# Substitutions in an antibody Fv directed at ClpS

The target was the bacterial ATP-dependent Clp protease adapter protein ClpS.

Target sequence: MPKGKPRAKPEGDVEVVTEKGTRTEKPRLWRVILHNDDYTTMEFVIEVLTSVFNKTAAEATDLMWQVHRRGACVAGVYTHEVAETKIGRVEAMAREAEFPFLATMERDE

Starting Fv, with VH and VL each numbered sequentially: VH: QVQLVESGGGVVQPGRSLRLSCAASGFTFSEYGMHWVRQAPGKGLEWVALIRGVFDRKYYSDSVKGRFTISRDNSKNTLYLQLKSLRPDDTAVYYCVGRTYDDNDLLIEHWGQGTLVTVSS VL: DIQMTQSPSSLSASIGDRVTITCRASRHIYRLLNWYQHKPGRAPKLLIYEASNLQAGVPSRFSGSGSGTDFTFTISSLQPEDFATYYCQQDLSNPSAFGGGTKVDIK

Here is the predicted structure of the unmutated complex.
Amino acid sequence: MPKGKPRAKPEGDVEVVTEKGTRTEKPRLWRVILHNDDYTTMEFVIEVLTSVFNKTAAEATDLMWQVHRRGACVAGVYTHEVAETKIGRVEAMAREAEFPFLATMERDE
Amino acid sequence: QVQLVESGGGVVQPGRSLRLSCAASGFTFSEYGMHWVRQAPGKGLEWVALIRGVFDRKYYSDSVKGRFTISRDNSKNTLYLQLKSLRPDDTAVYYCVGRTYDDNDLLIEHWGQGTLVTVSS
Amino acid sequence: DIQMTQSPSSLSASIGDRVTITCRASRHIYRLLNWYQHKPGRAPKLLIYEASNLQAGVPSRFSGSGSGTDFTFTISSLQPEDFATYYCQQDLSNPSAFGGGTKVDIK
Repeated sequence: MPKGKPRAKPEGDVEVVTEKGTRTEKPRLWRVILHNDDYTTMEFVIEVLTSVFNKTAAEATDLMWQVHRRGACVAGVYTHEVAETKIGRVEAMAREAEFPFLATMERDE
Repeated sequence: QVQLVESGGGVVQPGRSLRLSCAASGFTFSEYGMHWVRQAPGKGLEWVALIRGVFDRKYYSDSVKGRFTISRDNSKNTLYLQLKSLRPDDTAVYYCVGRTYDDNDLLIEHWGQGTLVTVSS
Repeated sequence: DIQMTQSPSSLSASIGDRVTITCRASRHIYRLLNWYQHKPGRAPKLLIYEASNLQAGVPSRFSGSGSGTDFTFTISSLQPEDFATYYCQQDLSNPSAFGGGTKVDIK
């Protein structure tokens, strides 16, 4: 999506960790961030958000506009291993589509 | 309830063409990616093709690339696979496959019953 | 392309036995490994996605573990209805690939 914007801040929305949390202690969580660039299409960003992050089309469209307007969005919050897997999947999709689309992770503190 | 129903299989000669259809119901068809998977007699499962959800990006296995075309018609909730230049080793049961998520964000993968394609002279 | 090596190709076990099947990917696939059950005359059924997550409605005797290149599928206590062929599948990149399958025969 051409046009850089300041990094978007998530609105306190946290993706539920898909692994069953039956322990008495919460694991440390990591947010996955999708970054804007000048080459990745809006359609591809929506495809990533729906297929990797399980967003509805409406949610994915809203988050895609955040990436376009604000430079980034939080796609979800996960345990470290799950976040790494999500990033791996985004990287594979971007490589196949020949887009420089970047996903990163940081602690959700 | 989600249903996927394949049709269009049959017996055809090598070099001929066939179009498979998969009628989908019970979910928002246009939002989800769809796959074709096949199984030749006495063999394992082979992934064939994918068409992604909101936008129709398409992917093929090397064994079918250039000969098969995956497509969808969202107005009819129907997935298609056009099989061209058929070979005897394309003989298989062909399944259409879709994935949805339940209210707890848990994956549910749906398979049709399959349709048999037999390529023989 | 990513190749999947599944073992064993077949096994026989008694009702109540613990059954273990392994799958190795030719490249690092994170946790993007699915397990399927296929019975003759029926469509394949996804049991486990992303290495360890059970599909809705799948009995808890089925489990999966692993990440990277080495993955394990376990049936904790084999039941009569578990007679089937089981497949792993890499779900990282297209083209996707299935393992060669493991036929489980119940004695």

All structures and effects on binding described here were predicted by computation, and none was measured.

1. The substitutions VH V54F/P55 are best read as one change to CDR-H2, V54F/F55P, and together they were expected to help. VH F54 kept the valine's packing on target I46, reached A57 and made a backbone hydrogen bond to T50. VH P55 retained target E43 and I46 and added E47, while a shift in pose brought VH R52 against target S51. Moving the aromatic ring by one position probably fitted the loop better to this helical surface. The variant became the baseline.

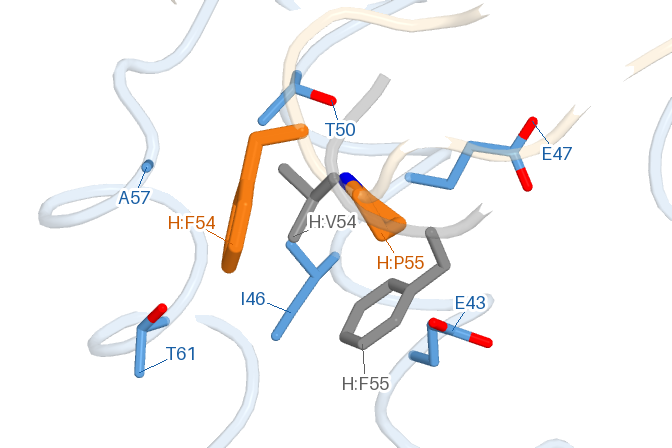
VH V54F/F55P beside target I46, E47, T50 and A57, with old side chains gray, new ones orange and target residues blue. Only one of the repeated predictions is pictured each time, with dashes for its possible hydrogen bonds; some don't hold up in repeat predictions, and the text doesn't count them.

2. VH R52F/F54W was expected to hurt greatly, and no reliable complex could be modelled. In the baseline, VH R52 formed a salt bridge with target E47, which phenylalanine could not replace. Tryptophan may also have been too bulky for the VH F54 site beside target I46 and A57.

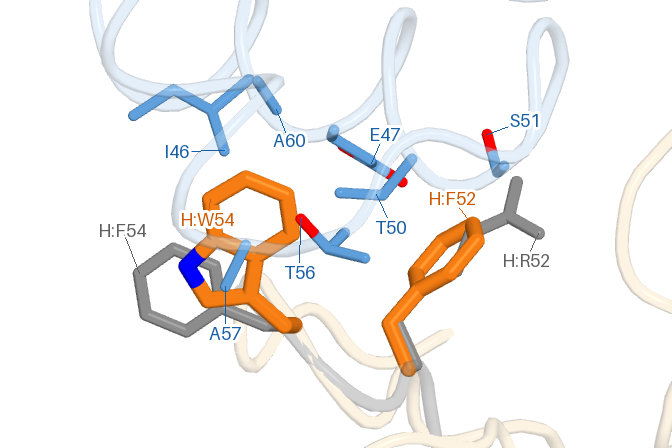
VH R52F/F54W laid onto the baseline pose, near target I46, E47, S51 and A57.

3. Combining VH F54I with VL L92P was expected to hurt severely, leaving the binding pose uncertain. Isoleucine removed the ring that lay against target I46 and A57. Proline replaced a CDR-L3 leucine that rested on target R89 and A92, and may have distorted that loop.

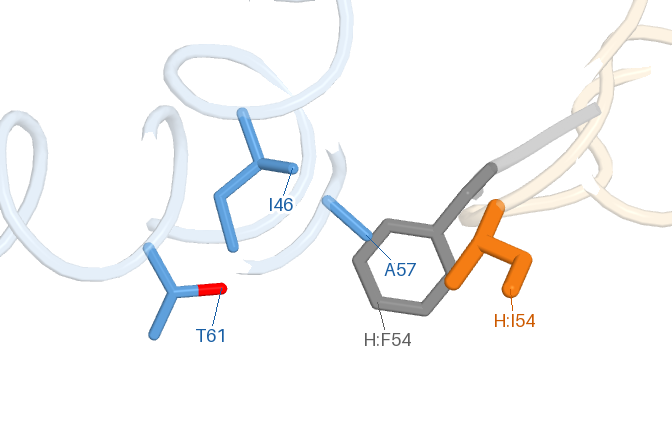
VH F54I laid onto the baseline pose, near target I46, A57 and T61.

4. VH Y101K with VL Y30Q was expected to hurt greatly and gave no dependable pose. VH Y101, in CDR-H3, had only grazed target N54, whereas VL Y30, in CDR-L1, had covered target T85 and G88. Loss of the VL ring was therefore the likelier cause, although the effects were not separated.

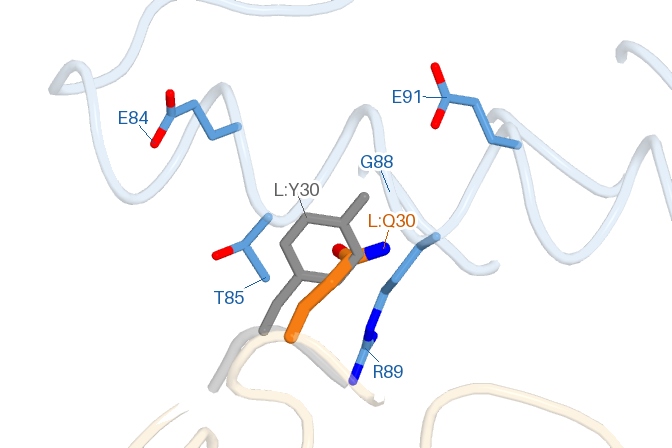
VL Y30Q near target E84, T85, G88 and R89.

5. The CDR-L1 pair VL R31S/L32Q was expected to hurt badly. Serine gave up a salt bridge to target E81, and glutamine put a polar amide where leucine had packed against T85 and R89. The model was too uncertain to show what the new residues touched.

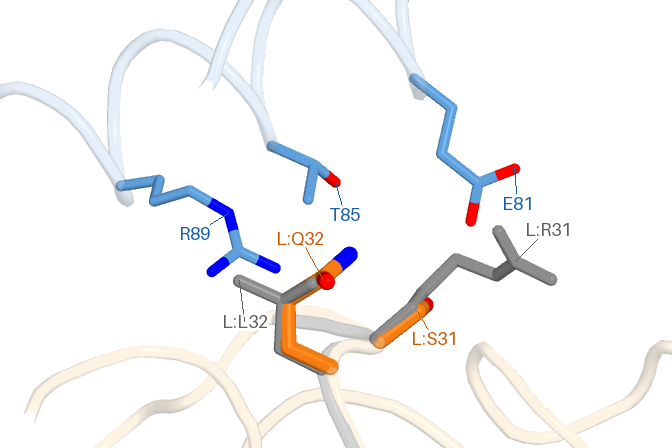
VL R31S/L32Q laid onto the baseline pose, near target E81, T85 and R89.

6. VL Y30E/N94D was expected to hurt greatly, and the Fv could not be placed reliably. Glutamate removed the ring over target T85 and G88, while aspartate replaced an asparagine that brushed target E96. Adding negative charge near target E84 and E96 may also have caused repulsion.

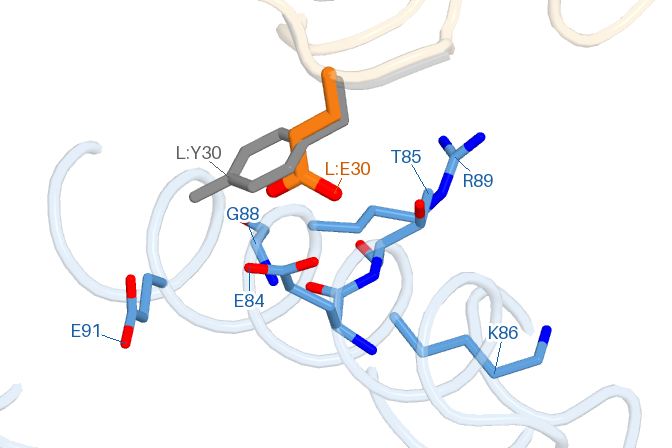
VL Y30E laid onto the baseline pose, near target E84, T85, G88 and E91.

7. VH Y101H with VL R31I was expected to help. Histidine, like tyrosine, made only marginal contact with target N54. VL I31 lost the arginine's salt bridge to target E81 but packed against both E81 and T85, and a bridge from VL D91 to target R89 also disappeared. Added nonpolar packing plausibly outweighed these ion pairs, which often contribute little when exposed to water. Both substitutions entered the baseline.

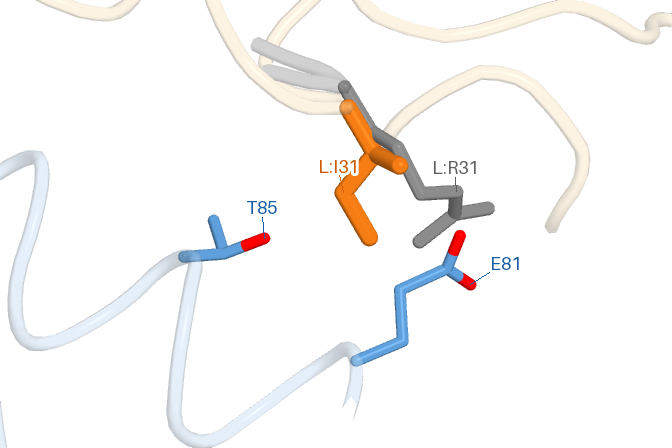
VL R31I beside target E81 and T85.

8. The variant VL Y30P/L92M was expected to hurt severely. Proline still touched target T85 but no longer covered G88, and methionine kept target R89 while exchanging A92 for G88. The methionine's new contact apparently could not make up for the lost ring and the lost packing on A92.

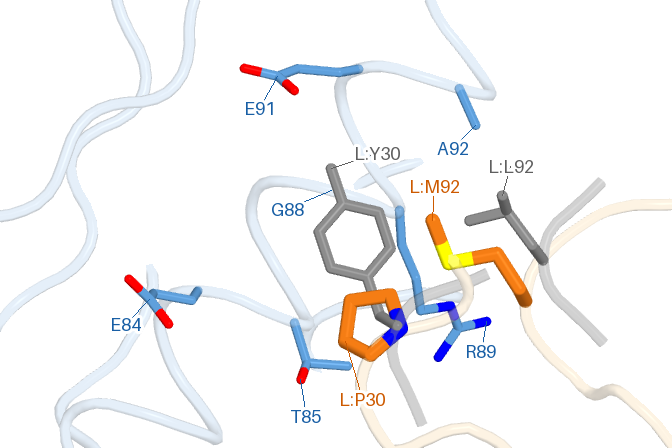
VL Y30P/L92M near target T85, G88, R89 and A92.

9. Together, VH F54W and VL Y30T were expected to hurt greatly. Tryptophan preserved the backbone hydrogen bond to target T50 and the packing on A57, but lost I46. Threonine scarcely reached target T85 and left G88. Packing thus thinned on both chains, and either loss could have mattered.

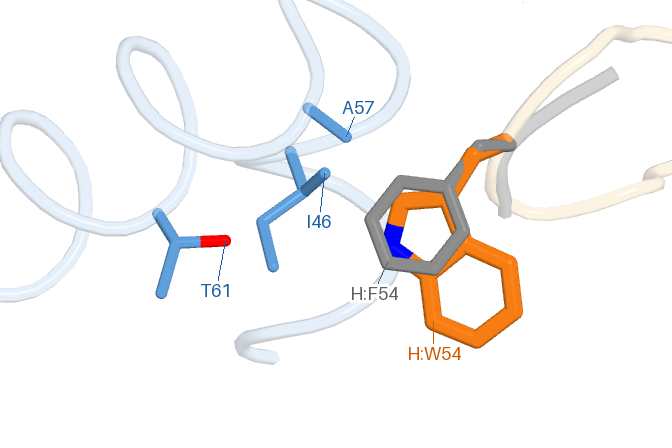
VH F54W near target I46, A57 and T61.

10. VH Y59F with VL L32D was expected to hurt badly. Removing the VH Y59 hydroxyl abolished a hydrogen bond to target E47. VL D32 stayed against target T85 and R89 and gained a salt bridge to R89. However, the pose shifted, and despite some new VL contacts, VH F54 lost target A57, VH R57 its bridge to target E43, and VL L92 target A92. The new ion pair probably could not repay these losses and the cost of partly burying a charge.

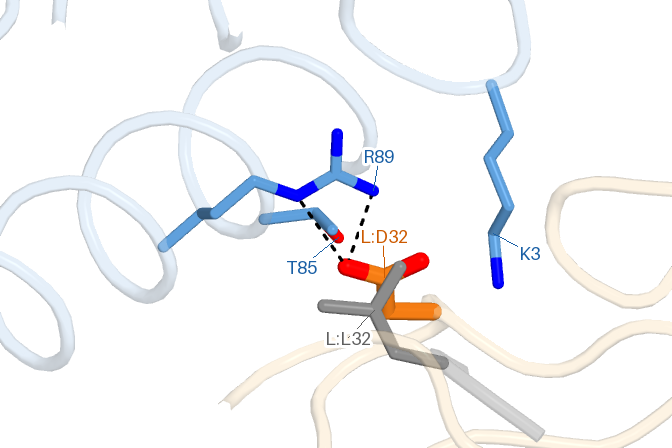
VL L32D near target T85 and R89.

11. Pairing the reversion VH H101Y with VL Y30S was expected to hurt greatly. Tyrosine packed more fully on target N54, and VL E50 and VL D91 gained polar contacts with target R89. Serine, however, lost target G88 and hardly met T85, while VL I31 lost target E81. Because earlier baselines had carried VH Y101, the serine was the more probable cause.

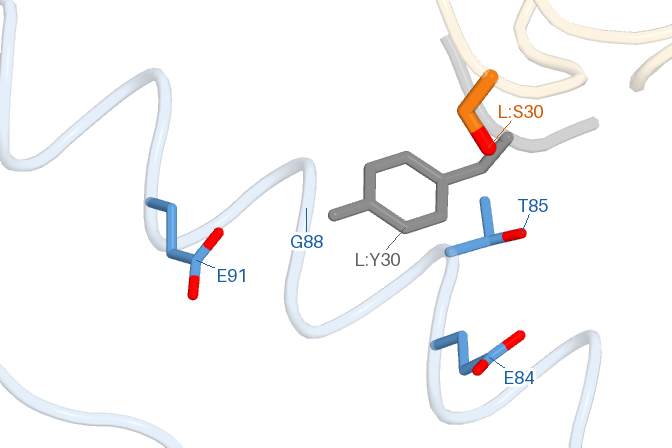
VL Y30S near target E84, T85 and G88.

12. VH P55A with VL S93L was expected to hurt severely. Proline had packed against target E43, I46 and E47, but alanine merely grazed E47. Leucine added little to the serine's reach, just brushing target A92 and E96. In the shifted pose, VL D91 regained its bridge to target R89, but CDR-H2 lost interactions with target E43, T50 and S51, suggesting that proline helped position the whole loop.

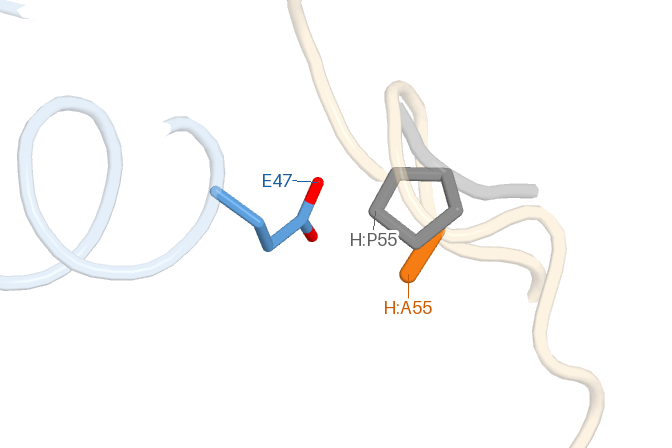
VH P55A beside target E47, with the baseline Fv laid onto the new pose.

13. The combination of VH L106D and VL L92F was expected to help. Phenylalanine kept the leucine's packing on target R89 and A92 and added G88, where the lack of a side chain leaves room for a flat ring. VH position 106 had no stable target contact before or after. As the pose shifted, VH E31 met target T56 and hydrogen-bonded to the A57 backbone, and VH D105 hydrogen-bonded to target N54. The ring offered the more direct explanation, but VH D106 may have acted indirectly. Both were carried forward.

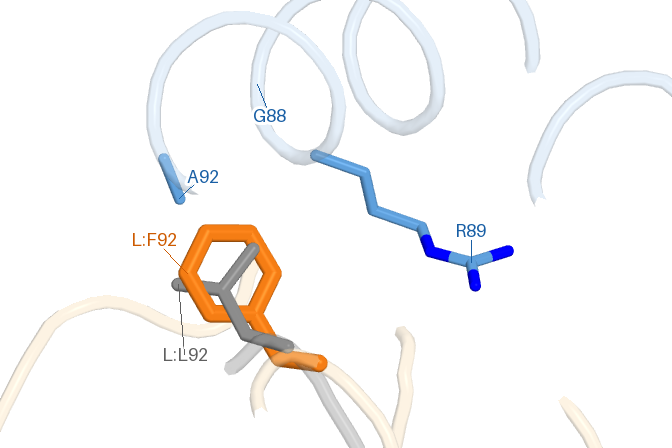
VL L92F beside target G88, R89 and A92.

14. VH P55H/D105N was expected to hurt. Histidine left target E43 and I46 for F44 and F99 while keeping E47, and asparagine bonded to the target N54 backbone without the aspartate's packing. The altered pose added backbone hydrogen bonds to target E47 but broke its salt bridge with VH R52, as well as the bond from VH E31 to target A57. The exchange appeared unfavorable overall.

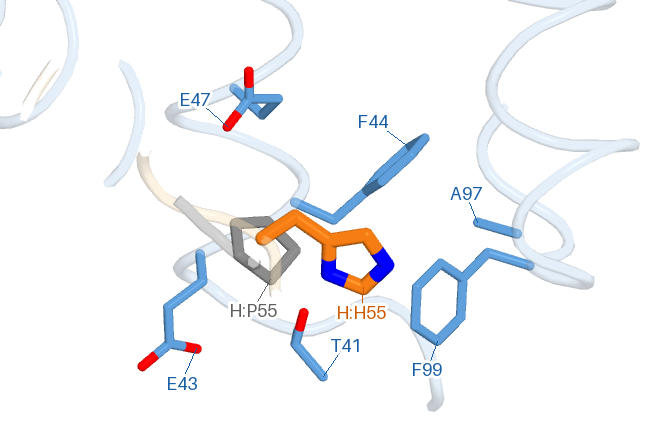
VH P55H near target E43, F44, E47 and F99, with the baseline Fv laid onto the new pose.

15. The substitutions VL L32M/F92N were expected to hurt greatly. Methionine kept target R89 but lost T85, and asparagine replaced the ring's broad packing with hydrogen bonds to R89. The Fv moved, gaining polar contacts with target N54 and K86 while CDR-H2 lost contacts with target E47, T50 and S51. Polar bonds seemed a poor substitute for nonpolar cover here.

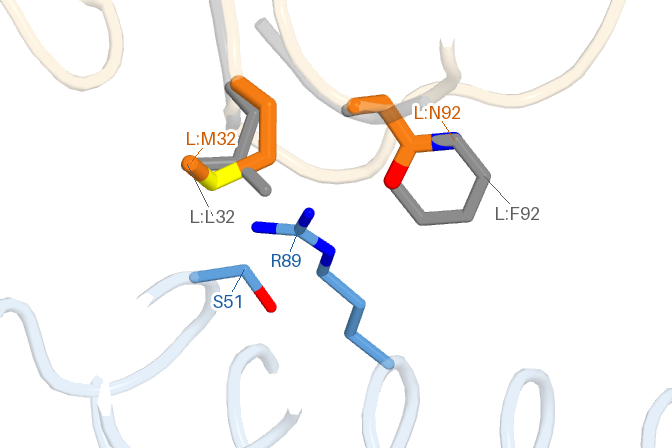
VL L32M/F92N with target S51 and R89, the baseline Fv laid onto the new pose.

16. VH R57S with VL F92D was expected to hurt badly and yielded no trustworthy complex. Serine removed a salt bridge to target E47, while aspartate put a small charged group where the ring had covered target G88, R89 and A92. Either change might have been sufficient.

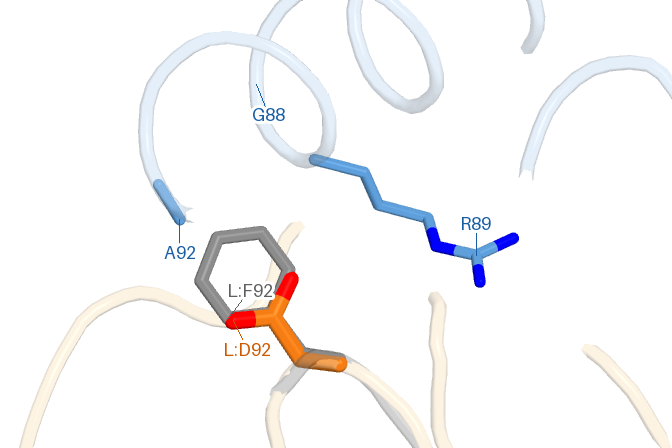
VL F92D laid onto the baseline pose, near target G88, R89 and A92.

17. VL Y30S/D91E was expected to hurt severely, with the pose left unresolved. VL Y30 had packed against target E84, T85 and G88, whereas VL D91 had only skimmed target R89. As in variant 11, loss of the tyrosine was the likelier explanation.

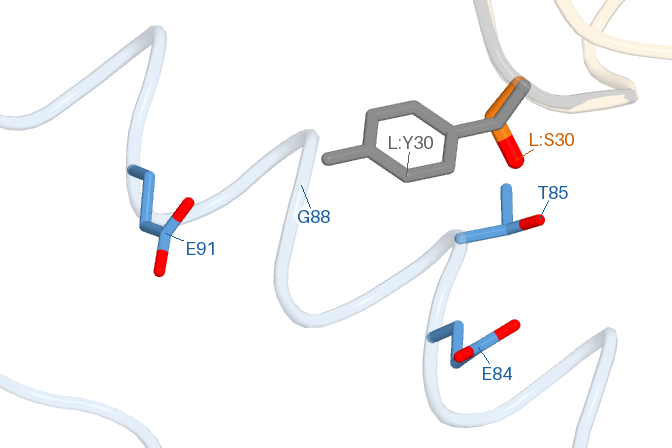
VL Y30S laid onto the baseline pose, near target E84, T85 and G88.

18. Introducing VL Y30R/F92Y was expected to hurt greatly. No credible pose emerged, even though arginine might have paired with target E84. It probably could not reproduce the ring's fit over target T85 and G88, and the added hydroxyl at VL position 92 may also have fitted poorly.

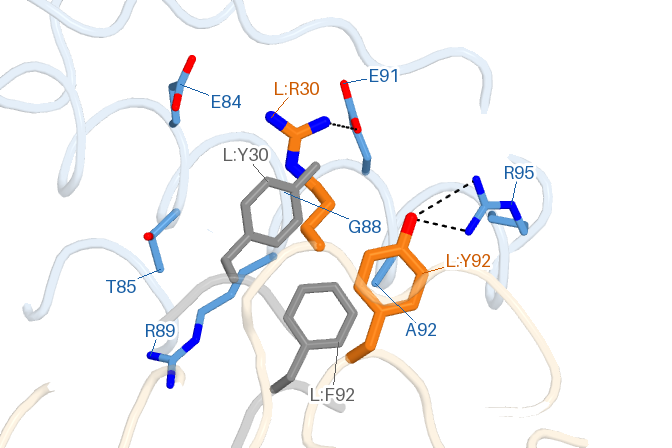
VL Y30R/F92Y near target E84, T85, G88, R89 and A92.

The best design was variant 13, carrying VH V54F/F55P/Y101H/L106D and VL R31I/L92F. Its interface was modelled with confidence, and it was predicted to be far better than the starting Fv.

Final sequence: VH: QVQLVESGGGVVQPGRSLRLSCAASGFTFSEYGMHWVRQAPGKGLEWVALIRGFPDRKYYSDSVKGRFTISRDNSKNTLYLQLKSLRPDDTAVYYCVGRTHDDNDDLIEHWGQGTLVTVSS VL: DIQMTQSPSSLSASIGDRVTITCRASRHIYILLNWYQHKPGRAPKLLIYEASNLQAGVPSRFSGSGSGTDFTFTISSLQPEDFATYYCQQDFSNPSAFGGGTKVDIK

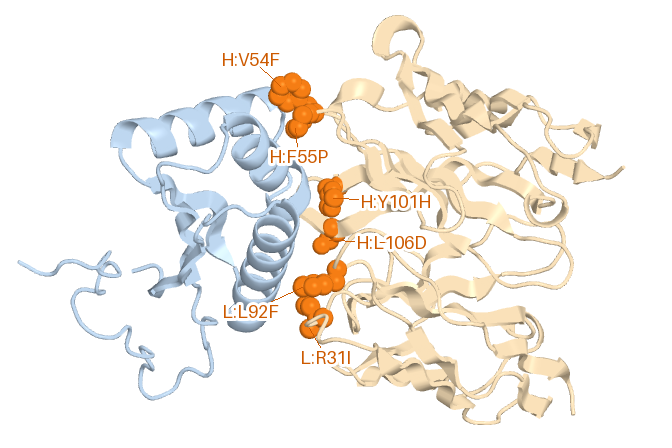
The final complex, with ClpS pale blue, the Fv pale orange and side chains that differ from the start as orange spheres.

The predictions favored a binder that covered two helical patches of ClpS. On the first, they favored phenylalanine at VH 54 against target I46 and A57, with proline beside it at VH 55. Target E47 was best met by positive charges at VH R52 and R57 and a hydroxyl at VH Y59. Nearby, polar VH E31, H101 and D105 engaged target N54, T56 and A57.

On the second patch, from target E81 to A92, the predictions favored packing over additional charge pairs: aromatic VL Y30 and F92 around target G88, and branched aliphatic VL I31 and L32 against target T85.

The changes to avoid were replacing VL Y30 or L32, putting polar groups at VL 92, disturbing VH F54 or P55, and removing the partners of target E47. Because substitutions always came in pairs, these preferences for individual positions remained inferences.